Engineer: The starting design is an antibody Fv against EthD, the ethyl tert-butyl ether degradation protein from Helotiales, possibly a single domain of it.

Target: MASQEIVVTLLYPATEKFDMNYYLTSHMATVEKQFTPTGLTKWQVVKAAPDTGYSTVCHLWFKSKEAADECFASAGNIMADIPNYTDVKPVTIGGQVVGGN

Starting design: VH: QVQLQQSGPEDVKPGASVKISCKASGYSITSSHYTWNWVKQSPGKGLEWLAHIWPGGVTIYNPSLKSRATLTVDKSSSTVYLELRSLTSEDSSVYYCARGDNYKLTDALDYWGQGTTVTVSS VL: DIVMTQTPSSLPVSLGDQASISCRSSQSVNQWTFFTDLEWYLQKPGQSPKLLIYKVSTRASGVPDRFSGSGSGTDFTLKISRVEAEDLGIYYCFQSSQYPYTFGAGTKLELK

Predicted structure:
């Protein structure tokens, strides 16, 4: 369904510093509150399997590319919060959803 | 005091492989703040980012390499390697290693090696 | 891939001139990401590139304040308020926001 839906995936390279509790209870709560009105439809945080080189993966679904662009443009406070849970820049992959349930 | 010292020039034939080294000193190479990057400079074509590797092993390659490259790290010698396979004349270039400093949520290349010239000629 | 187009390709100057170099991307450098990472490097003859500016406008350590960077989205500018002889060389912009990271083709700053 949904030819317009997109996903942005953030993959955090493994580090000694990733505060998962803060990330889930504070950072992602802010993300949800701020981005849901603009078109964030789902988020999912995965504790990566051992030996992947990553510690944490976050998936963000947006109803459209336009909605995602608006969220990116208004993300200043979200970006400023990153040092509270990690010290590394995530690898980011984005794209259009072309299948699913 | 940060230094990246690369291996010397390589003269090779088409179809061969080359392995270039980059030895780092003056900082902790196991810190998650830093990446090792490789950048190619072709005559007349400027600069091309090739790949980077994190201390934990995450590696991202430019698709232009078409799976012909492998980055490896020897932590005990503070050395990163770039292996390039199936070389053609288009691979004749200067290859730089460079440190990416991710501490301020950037991947800016703040220190560079001296470059390694690879010449592929038949 | 994001194509970075620099203009001009060659910029002849006299010492003391202001210089302005443009870098334009084929699409927003943060099209699929929250990060806007745009850098400027100077390569002097016979030397490795040297970082001047990162995060669009932040000067690297030891870089004189006559260098300034600005821009957003698809349009970025490096300005040199008064060109000195040590500033001559080739300037490259670089986006490190989206893989693969890409350089501009360079702008040669040279004496008239």
């Amino acid at each position: 369904m949904a030819s317009q839906e997109i996903v942005v995936t953030l993959l955090y390279p493994a580090t000694e510093k990733f505060d998962m509790n803060y990330y889930l209870t504070s950072h992602m709560a802010t993300v949800e509150k701020q981005f849901t009105p603009t078109g964030l439809t789902k988020w999912q945080v995965v504790k990566a399997a051992p030996d992947t080189g990553y510690s944490t993966v976050c998936h963000l679904w947006f109803k459209s590319k336009e909605a995602a662009d608006e969220c990116f443009a208004s993300a200043g406070n979200i970006m400023a919060d990153i040092p509270n849970y990690t010290d590394v820049k995530p690898v980011t992959i984005g794209g259009q959803v072309v299948g699913g349930n | 005091q940060v230094q990246l010292q690369q291996s010397g020039p390589e003269d090779v034939k088409p179809g061969a492989s080359v392995k270039i080294s980059c030895k780092a000193s003056g900082y902790s190479i196991t810190s998650s703040h830093y990446t090792w990057n490789w950048v190619k400079q072709s005559p007349g074509k400027g600069l091309e980012w090739l790949a980077h590797i994190w201390p934990g092993g995450v590696t991202i390659y430019n698709p232009s390499l078409k799976s012909r490259a492998t980055l490896t790290v020897d932590k005990s010698s503070s050395t990163v390697y770039l292996e390039l396979r199936s070389l053609t004349s288009e691979d004749s270039s200067v290859y730089y290693c460079a440190r990416g400093d991710n501490y301020k949520l950037t991947d800016a290349l703040d220190y560079w090696g001296q470059g390694t010239t690879v010449t592929v000629s038949s | 891939d994001i194509v970075m187009t620099q203009t001009p390709s060659s910029l002849p100057v006299s010492l003391g001139d202001q210089a302005s170099i443009s870098c334009r991307s084929s699409q927003s450098v943060n099209q699929w990401t929250f990060f806007t990472d745009l850098e400027w490097y100077l390569q002097k003859p016979g030397q490795s590139p040297k970082l001047l500016i990162y995060k669009v406008s932040t000067r690297a350590s030891g870089v004189p304040d006559r260098f300034s960077g600005s821009g957003s989205g698809t349009d970025f500018t490096l300005k040199i308020s008064r060109v000195e002889a040590e500033d001559l060389g080739i300037y490259y912009c670089f986006q490190s926001s989206q893989y693969p990271y890409t350089f501009g083709a360079g702008t040669k700053l040279e004496l008239k």

How does it sit?

Analyst: All structures and binding changes here are computed predictions, not measurements. Numbering is sequential along each chain; H: and L: mark the binder's heavy and light chains, and unprefixed residues are the target's. CDR-L1 lies across the target's strands and helices, with L:W32 against I6 and L:F34 among hydrophobic side chains. CDR-H2 reaches P13 and Y54, while CDR-H3 meets the stretch from I82 to K89.

Engineer: The first round is H:W54->Y in CDR-H2, where tryptophan rests on P13 and V88. Is the variant predicted to bind worse?

Analyst: No, better, and it becomes the parent. Tyrosine keeps both contacts, and H:Y103 now reaches D87. The smaller ring may let the neighbouring loop settle closer.

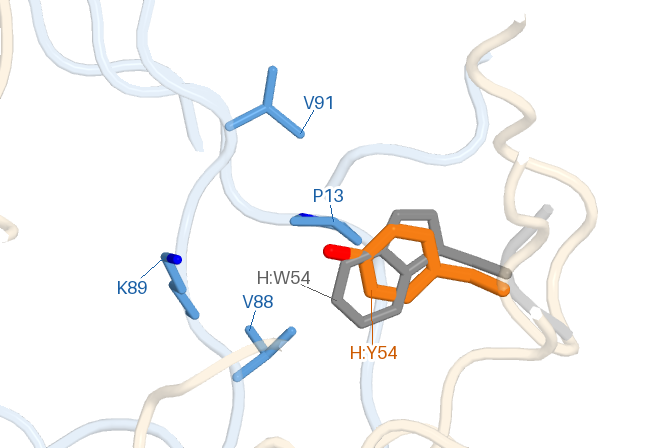
H:W54->Y near P13 and V88, with the old side chain gray, the new one orange and target residues blue. These views use one predicted model apiece and draw its polar contacts as dashes; some don't hold up in repeat predictions, and the text doesn't count them.

Engineer: L:T33 in CDR-L1 lies against T92 on a target strand. Could L:T33->Y give a tighter predicted hold?

Analyst: No, a far looser one. The variant has no reliable placement on the target, perhaps because a long aromatic side chain cannot fit where threonine sits.

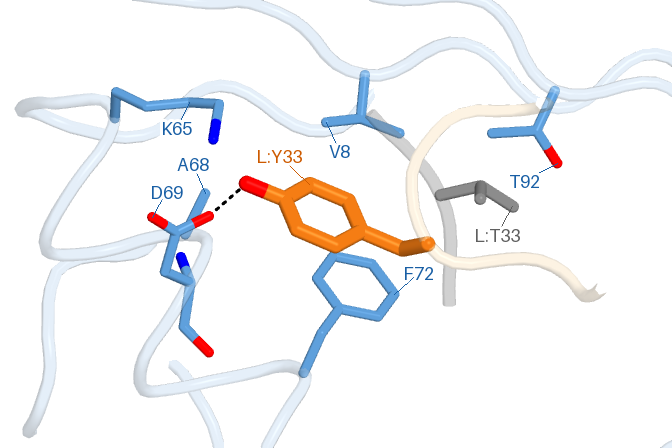
L:T33->Y with target residues including K65, F72 and T92.

Engineer: Next door, L:W32 covers I6, K65, G94 and G95. Does L:W32->S improve the modelled fit?

Analyst: No, predicted binding worsens sharply, and the pose becomes uncertain. Glycines leave a strand's backbone exposed for a flat ring to lie on, and serine is probably much too small to cover it.

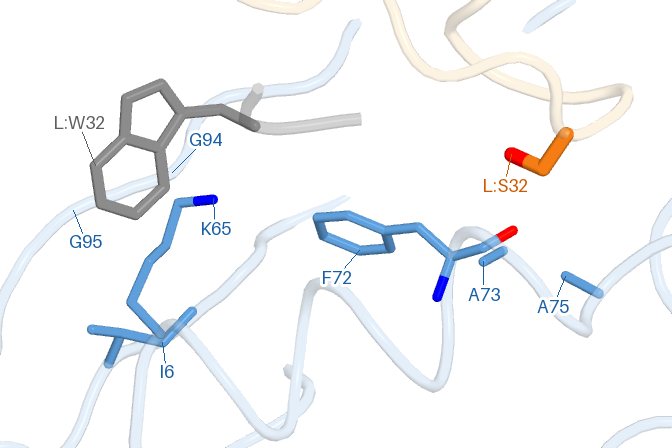
L:W32->S laid onto the parent's pose, near I6, K65, G94 and G95.

Engineer: L:F34 nestles among the target's F35, L60, F72, A75 and M79, while L:F35 touches M79, I82, K89 and P90. Is L:F34->N/L:F35->Y expected to bind worse?

Analyst: Yes, much worse, with no dependable pose. Both substitutions bring polar groups to largely hydrophobic surroundings, a plausible cost, though this round cannot separate them.

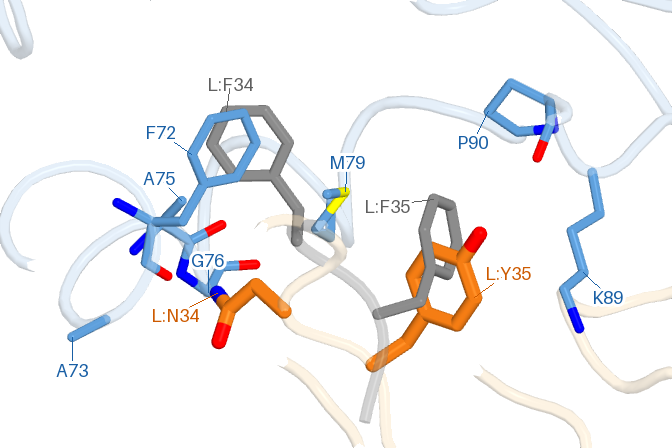
L:F34->N/L:F35->Y with F72, A75, M79, K89 and P90.

Engineer: Could H:H33->N/L:W32->Q tighten the modelled hold? The CDR-H1 histidine only grazes D87 in this parent, and the tryptophan spans I6, K65 and the glycines.

Analyst: No, it loosens greatly, and the placement is again in doubt. Given the serine result, losing the tryptophan is the likelier cause, but the histidine's part is unknown.

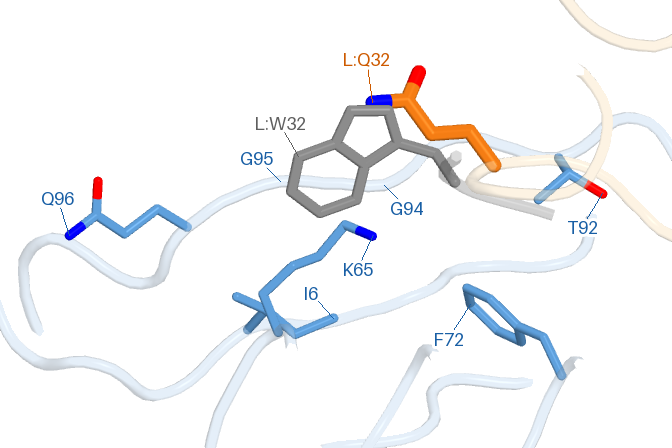
L:W32->Q laid onto the parent's pose, near I6, K65, G94 and G95.

Engineer: H:N102 in CDR-H3 touches V88 and K89 and hydrogen-bonds to the K89 backbone. L:Q31 in CDR-L1 bonds to K65 through its own backbone. Does H:N102->Q/L:Q31->E improve predicted complementarity?

Analyst: Yes, predicted binding improves, and both carry forward. H:Q102 keeps the hydrogen bond and the V88 contact. L:E31 keeps its backbone bond and adds packing and a salt bridge with K65, while H:Y54 picks up V91. The charge pair could help, but neither substitution can be credited alone.

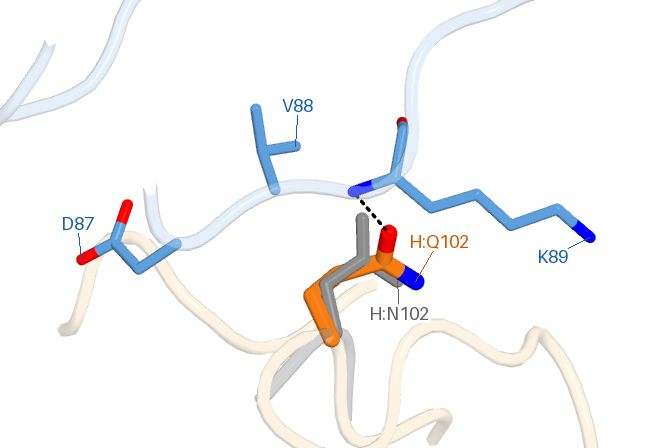
H:N102->Q beside D87, V88 and K89.

Engineer: H:Y103 in CDR-H3 leans on D87, and L:Y101 in CDR-L3 brushes K89. Is H:Y103->W/L:Y101->H worse in the prediction?

Analyst: No, it is about equivalent, so the parent stays. Tryptophan adds a hydrogen bond to D87, while histidine makes no lasting contact. Either both matter little or their effects cancel.

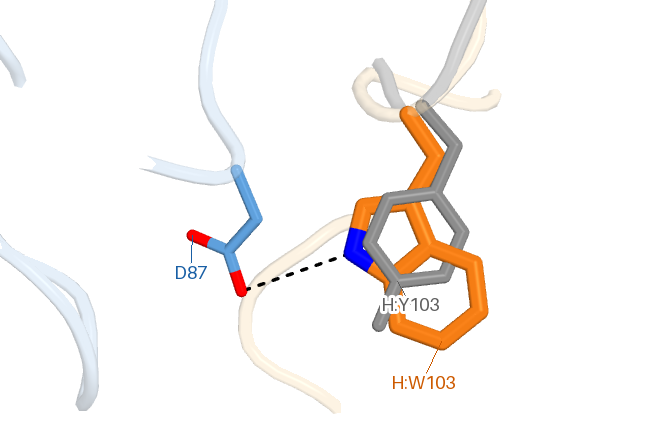
H:Y103->W beside D87.

Engineer: H:L105 in CDR-H3 sits against I82 and P83 on a target helix. Could H:L105->A give a firmer predicted grip?

Analyst: No, a far weaker one. Alanine only skims I82 and K89. H:Y103 shifts from D87 to P83, H:Y54 leaves V91, and a salt bridge between H:D107 and K89 disappears. Leucine seems both to cover a hydrophobic patch and to position its loop.

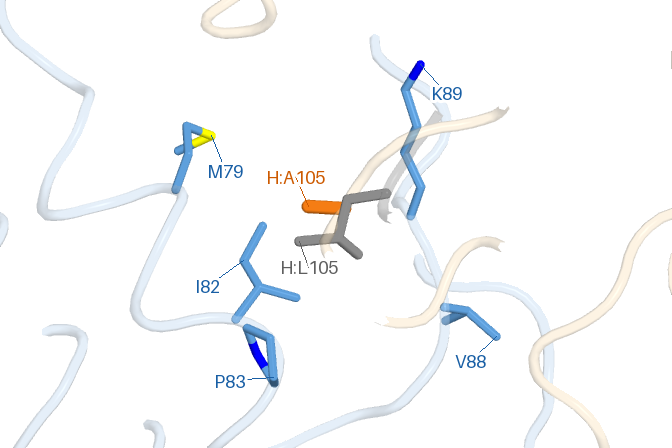
H:L105->A with M79, I82, P83, V88 and K89.

Engineer: Does L:F34->N by itself improve the modelled interface? In this parent the ring touches L10, F35, L60, F72, A75 and M79.

Analyst: No, predicted binding falls steeply. Asparagine still meets F72, A75 and M79 but no longer reaches L10, F35 or L60. It probably leaves a hydrophobic pocket underfilled, which could suffice to explain the earlier paired result.

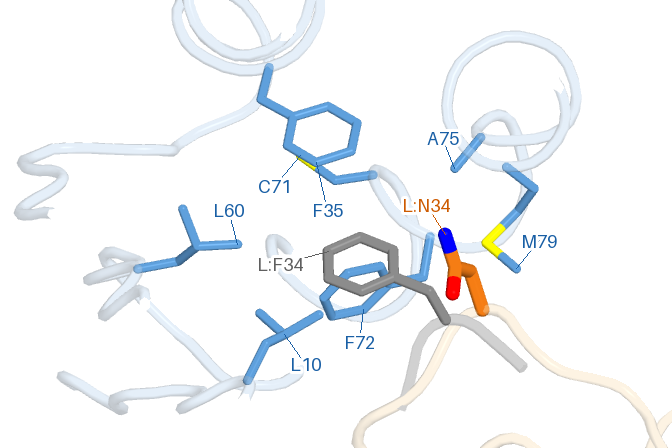
L:F34->N among the target's L10, F35, L60, F72, A75 and M79.

Engineer: H:V58 in CDR-H2 rests on the target's G53 and Y54 loop, and L:Y99 in CDR-L3 hardly meets V91. Is H:V58->L/L:Y99->H predicted to be worse?

Analyst: No, it is better, and becomes the parent. Leucine extends to P13 while keeping the loop contacts, histidine settles against V91, and L:T33 gains a hydrogen bond to T92. H:S32 leaves T15 and H:Y54 leaves V91. Closer packing at either substituted position could explain the gain.

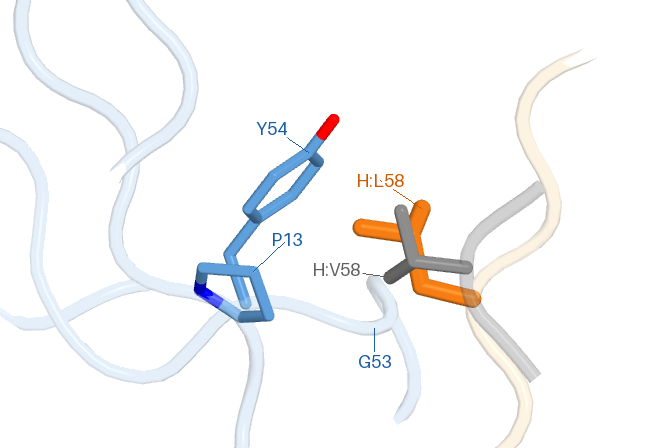
H:V58->L with the target's P13, G53 and Y54.

Engineer: Could L:W32->Q/L:F34->Y strengthen the computed hold? The tryptophan still covers I6, K65 and the glycines, and the phenylalanine fills its pocket.

Analyst: No, it weakens greatly. Glutamine makes only a backbone-to-backbone hydrogen bond with G94. Tyrosine moves toward V8, A68 and D69, bonding to D69 and keeping just F72 of the old pocket. L:E31 and L:T33 lose their hydrogen bonds. The hydroxyl may be unwelcome in the pocket, but the missing tryptophan clouds that reading.

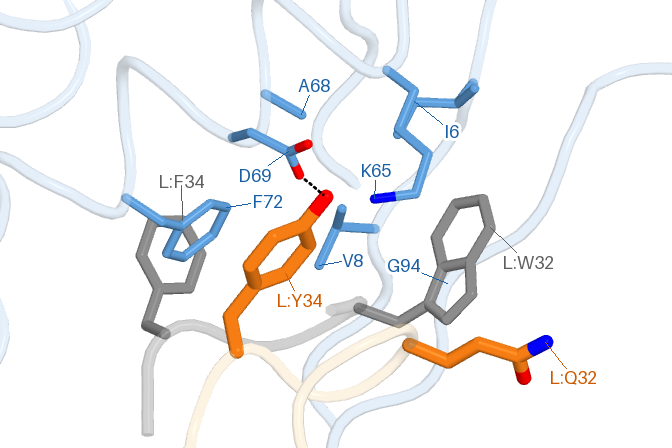
L:W32->Q/L:F34->Y with I6, V8, K65, D69, F72 and G94.

Engineer: Does H:L105->W/L:W32->T improve the predicted fit? The leucine now touches I82, P83 and V88, and the tryptophan lies over I6, K65, G94 and G95.

Analyst: No, predicted binding is far poorer. H:W105 meets M79, I82, K89 and P90, while threonine is left with a backbone bond to G94. The hydrogen bonds from L:E31 and L:T33 vanish again. Losing L:W32 could account for this, so tryptophan at H:105 remains unjudged.

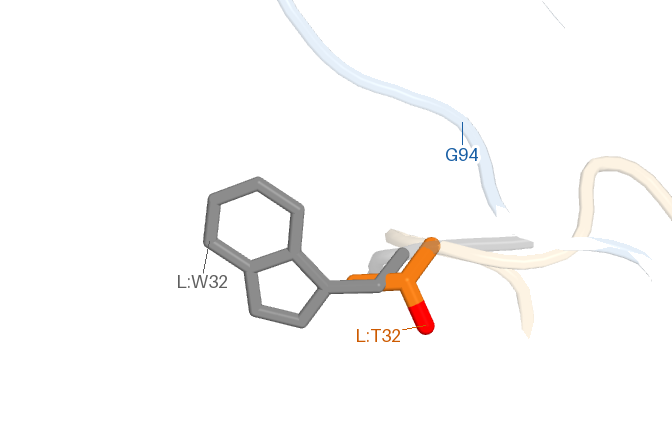
L:W32->T near G94, with the parent laid onto the variant's pose.

Engineer: L:E31 touches K65 and bonds to it through the backbone, though this parent shows no salt bridge there. Is L:E31->L expected to bind worse?

Analyst: No, about the same, and the parent is kept. Leucine preserves both the packing and the bond. That suggests the charge is dispensable here, and casts doubt on the salt bridge as the source of the earlier gain.

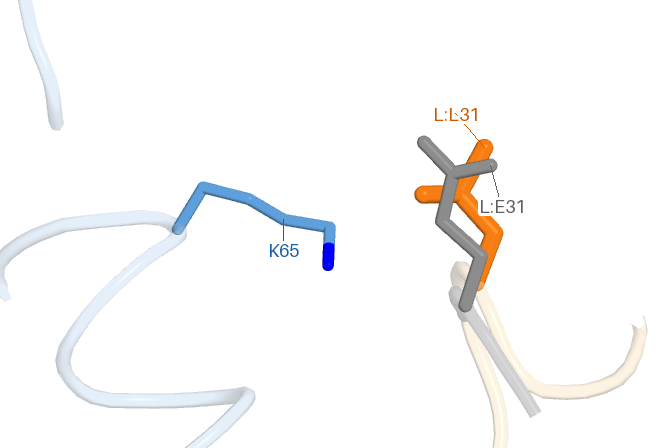
L:E31->L beside K65.

Engineer: H:L58 contacts P13, G53 and Y54, and L:D37 in CDR-L1 forms a salt bridge with K89. Could H:L58->R/L:D37->N give a tighter predicted hold?

Analyst: No, a far looser one, without a trustworthy pose. Arginine brings charge to an uncharged patch, and asparagine removes a partner for K89. Either or both could be responsible.

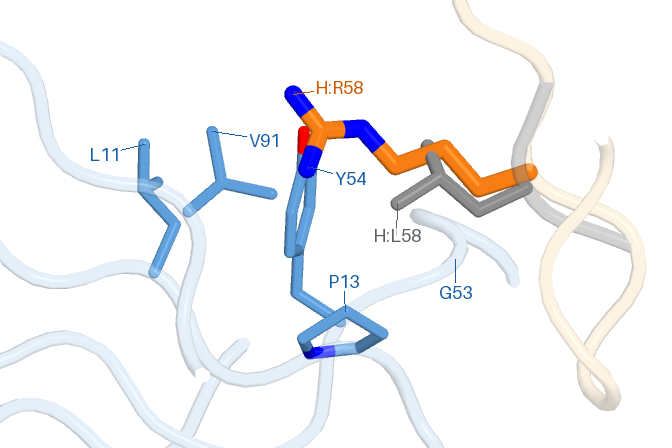
H:L58->R laid onto the parent's pose, near the target's P13, G53 and Y54.

Engineer: Does H:L58->Y/H:Y103->W improve modelled complementarity? The leucine bridges P13 and the G53 loop, and the tyrosine rests on D87.

Analyst: No, predicted binding drops a long way. H:Y58 keeps G53 and Y54 and hydrogen-bonds to the latter, but loses P13. H:W103 stays on D87. Since that tryptophan appeared in a neutral pair earlier, suspicion falls on bulk at H:58, though the contacts hardly explain so large a loss.

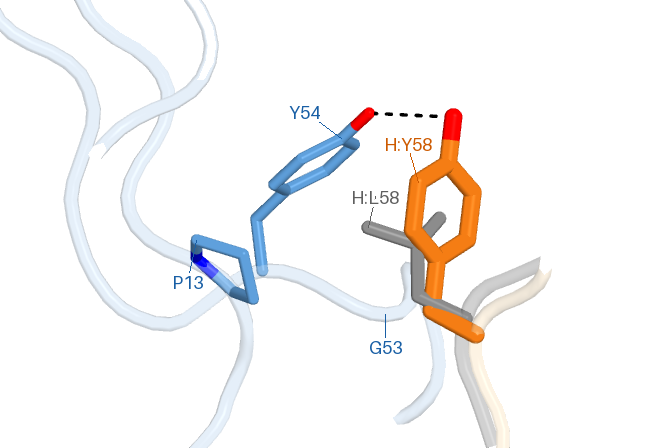
H:L58->Y with the target's P13, G53 and Y54.

Engineer: Is L:W32->L worse in the prediction? It replaces the ring over I6, K65, G94 and G95.

Analyst: Yes, plainly worse, though less severely than the variants with polar residues there. Leucine retains K65 and G94 but misses I6 and G95, and L:E31 loses its backbone bond. Hydrophobicity apparently recovers part of the ring's contribution, while the rest needs its breadth.

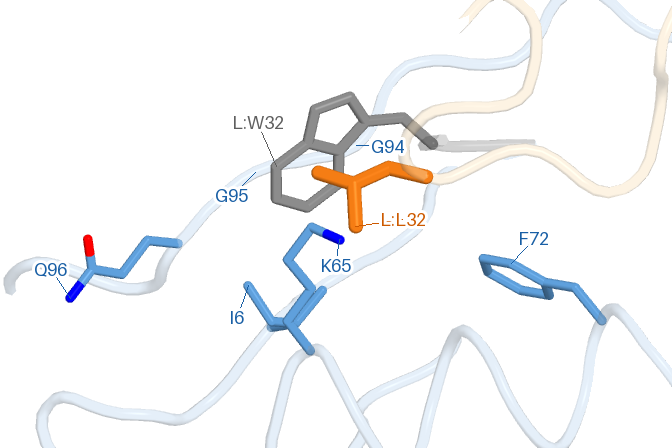
L:W32->L with I6, K65, G94 and G95.

Engineer: H:Y54 lies on P13 and V88, and L:Y101 only grazes K89. Could H:Y54->N/L:Y101->H tighten the predicted hold?

Analyst: No, it is looser. Asparagine scarcely reaches P13, histidine has no stable contact, and H:Q102 trades its bond to the K89 backbone for packing. The histidine belonged to that earlier neutral pair, so losing the ring at H:54 is the likelier cause.

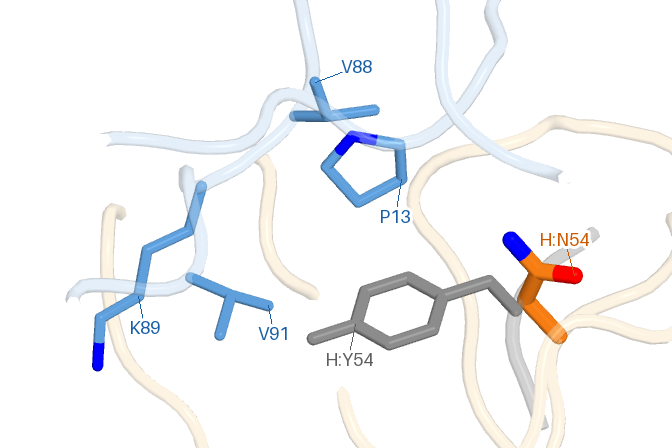
H:Y54->N with P13, V88, K89 and V91.

Engineer: Which design comes out best overall?

Analyst: The parent from round ten, carrying H:W54->Y/H:V58->L/H:N102->Q/L:Q31->E/L:Y99->H. It is predicted to bind far better than the starting design, with a confidently modelled interface.

Final design: VH: QVQLQQSGPEDVKPGASVKISCKASGYSITSSHYTWNWVKQSPGKGLEWLAHIYPGGLTIYNPSLKSRATLTVDKSSSTVYLELRSLTSEDSSVYYCARGDQYKLTDALDYWGQGTTVTVSS VL: DIVMTQTPSSLPVSLGDQASISCRSSQSVNEWTFFTDLEWYLQKPGQSPKLLIYKVSTRASGVPDRFSGSGSGTDFTLKISRVEAEDLGIYYCFQSSQHPYTFGAGTKLELK

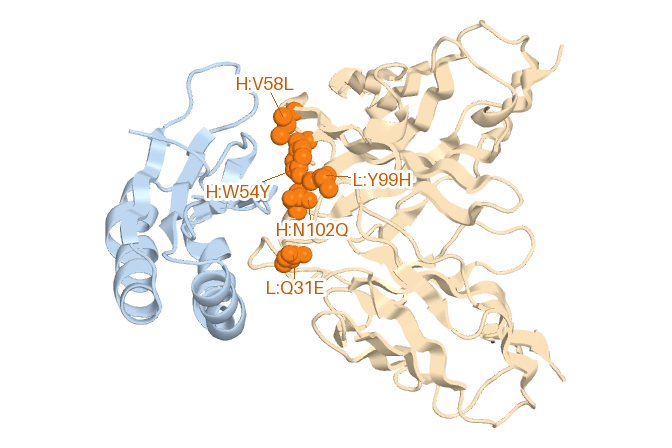
The whole final complex, with the target pale blue, the binder pale orange and side chains that differ from the start as orange spheres.

Engineer: What does this target want from a binder?

Analyst: The predictions favor large hydrophobic residues in CDR-L1: tryptophan at L:32 over I6 and the strand glycines, and phenylalanine at L:34 in the pocket lined by L10, F35, L60 and F72. Between them, L:33 suits threonine rather than a bulky ring. On the heavy chain they favor leucine at H:105 against I82 and P83, tyrosine at H:54 across P13 and V88, and, less certainly, leucine at H:58 rather than arginine or tyrosine.

The target's K89 is met by L:D37, H:D107 and hydrogen bonds from H:Q102 and L:S96, an arrangement that looks worth keeping, though its parts are not tested singly. L:31 accepts glutamate or leucine. Above all, the predictions argue against shrinking the hydrophobic anchors or making them polar, and a new hydrogen bond does not appear to repay lost packing.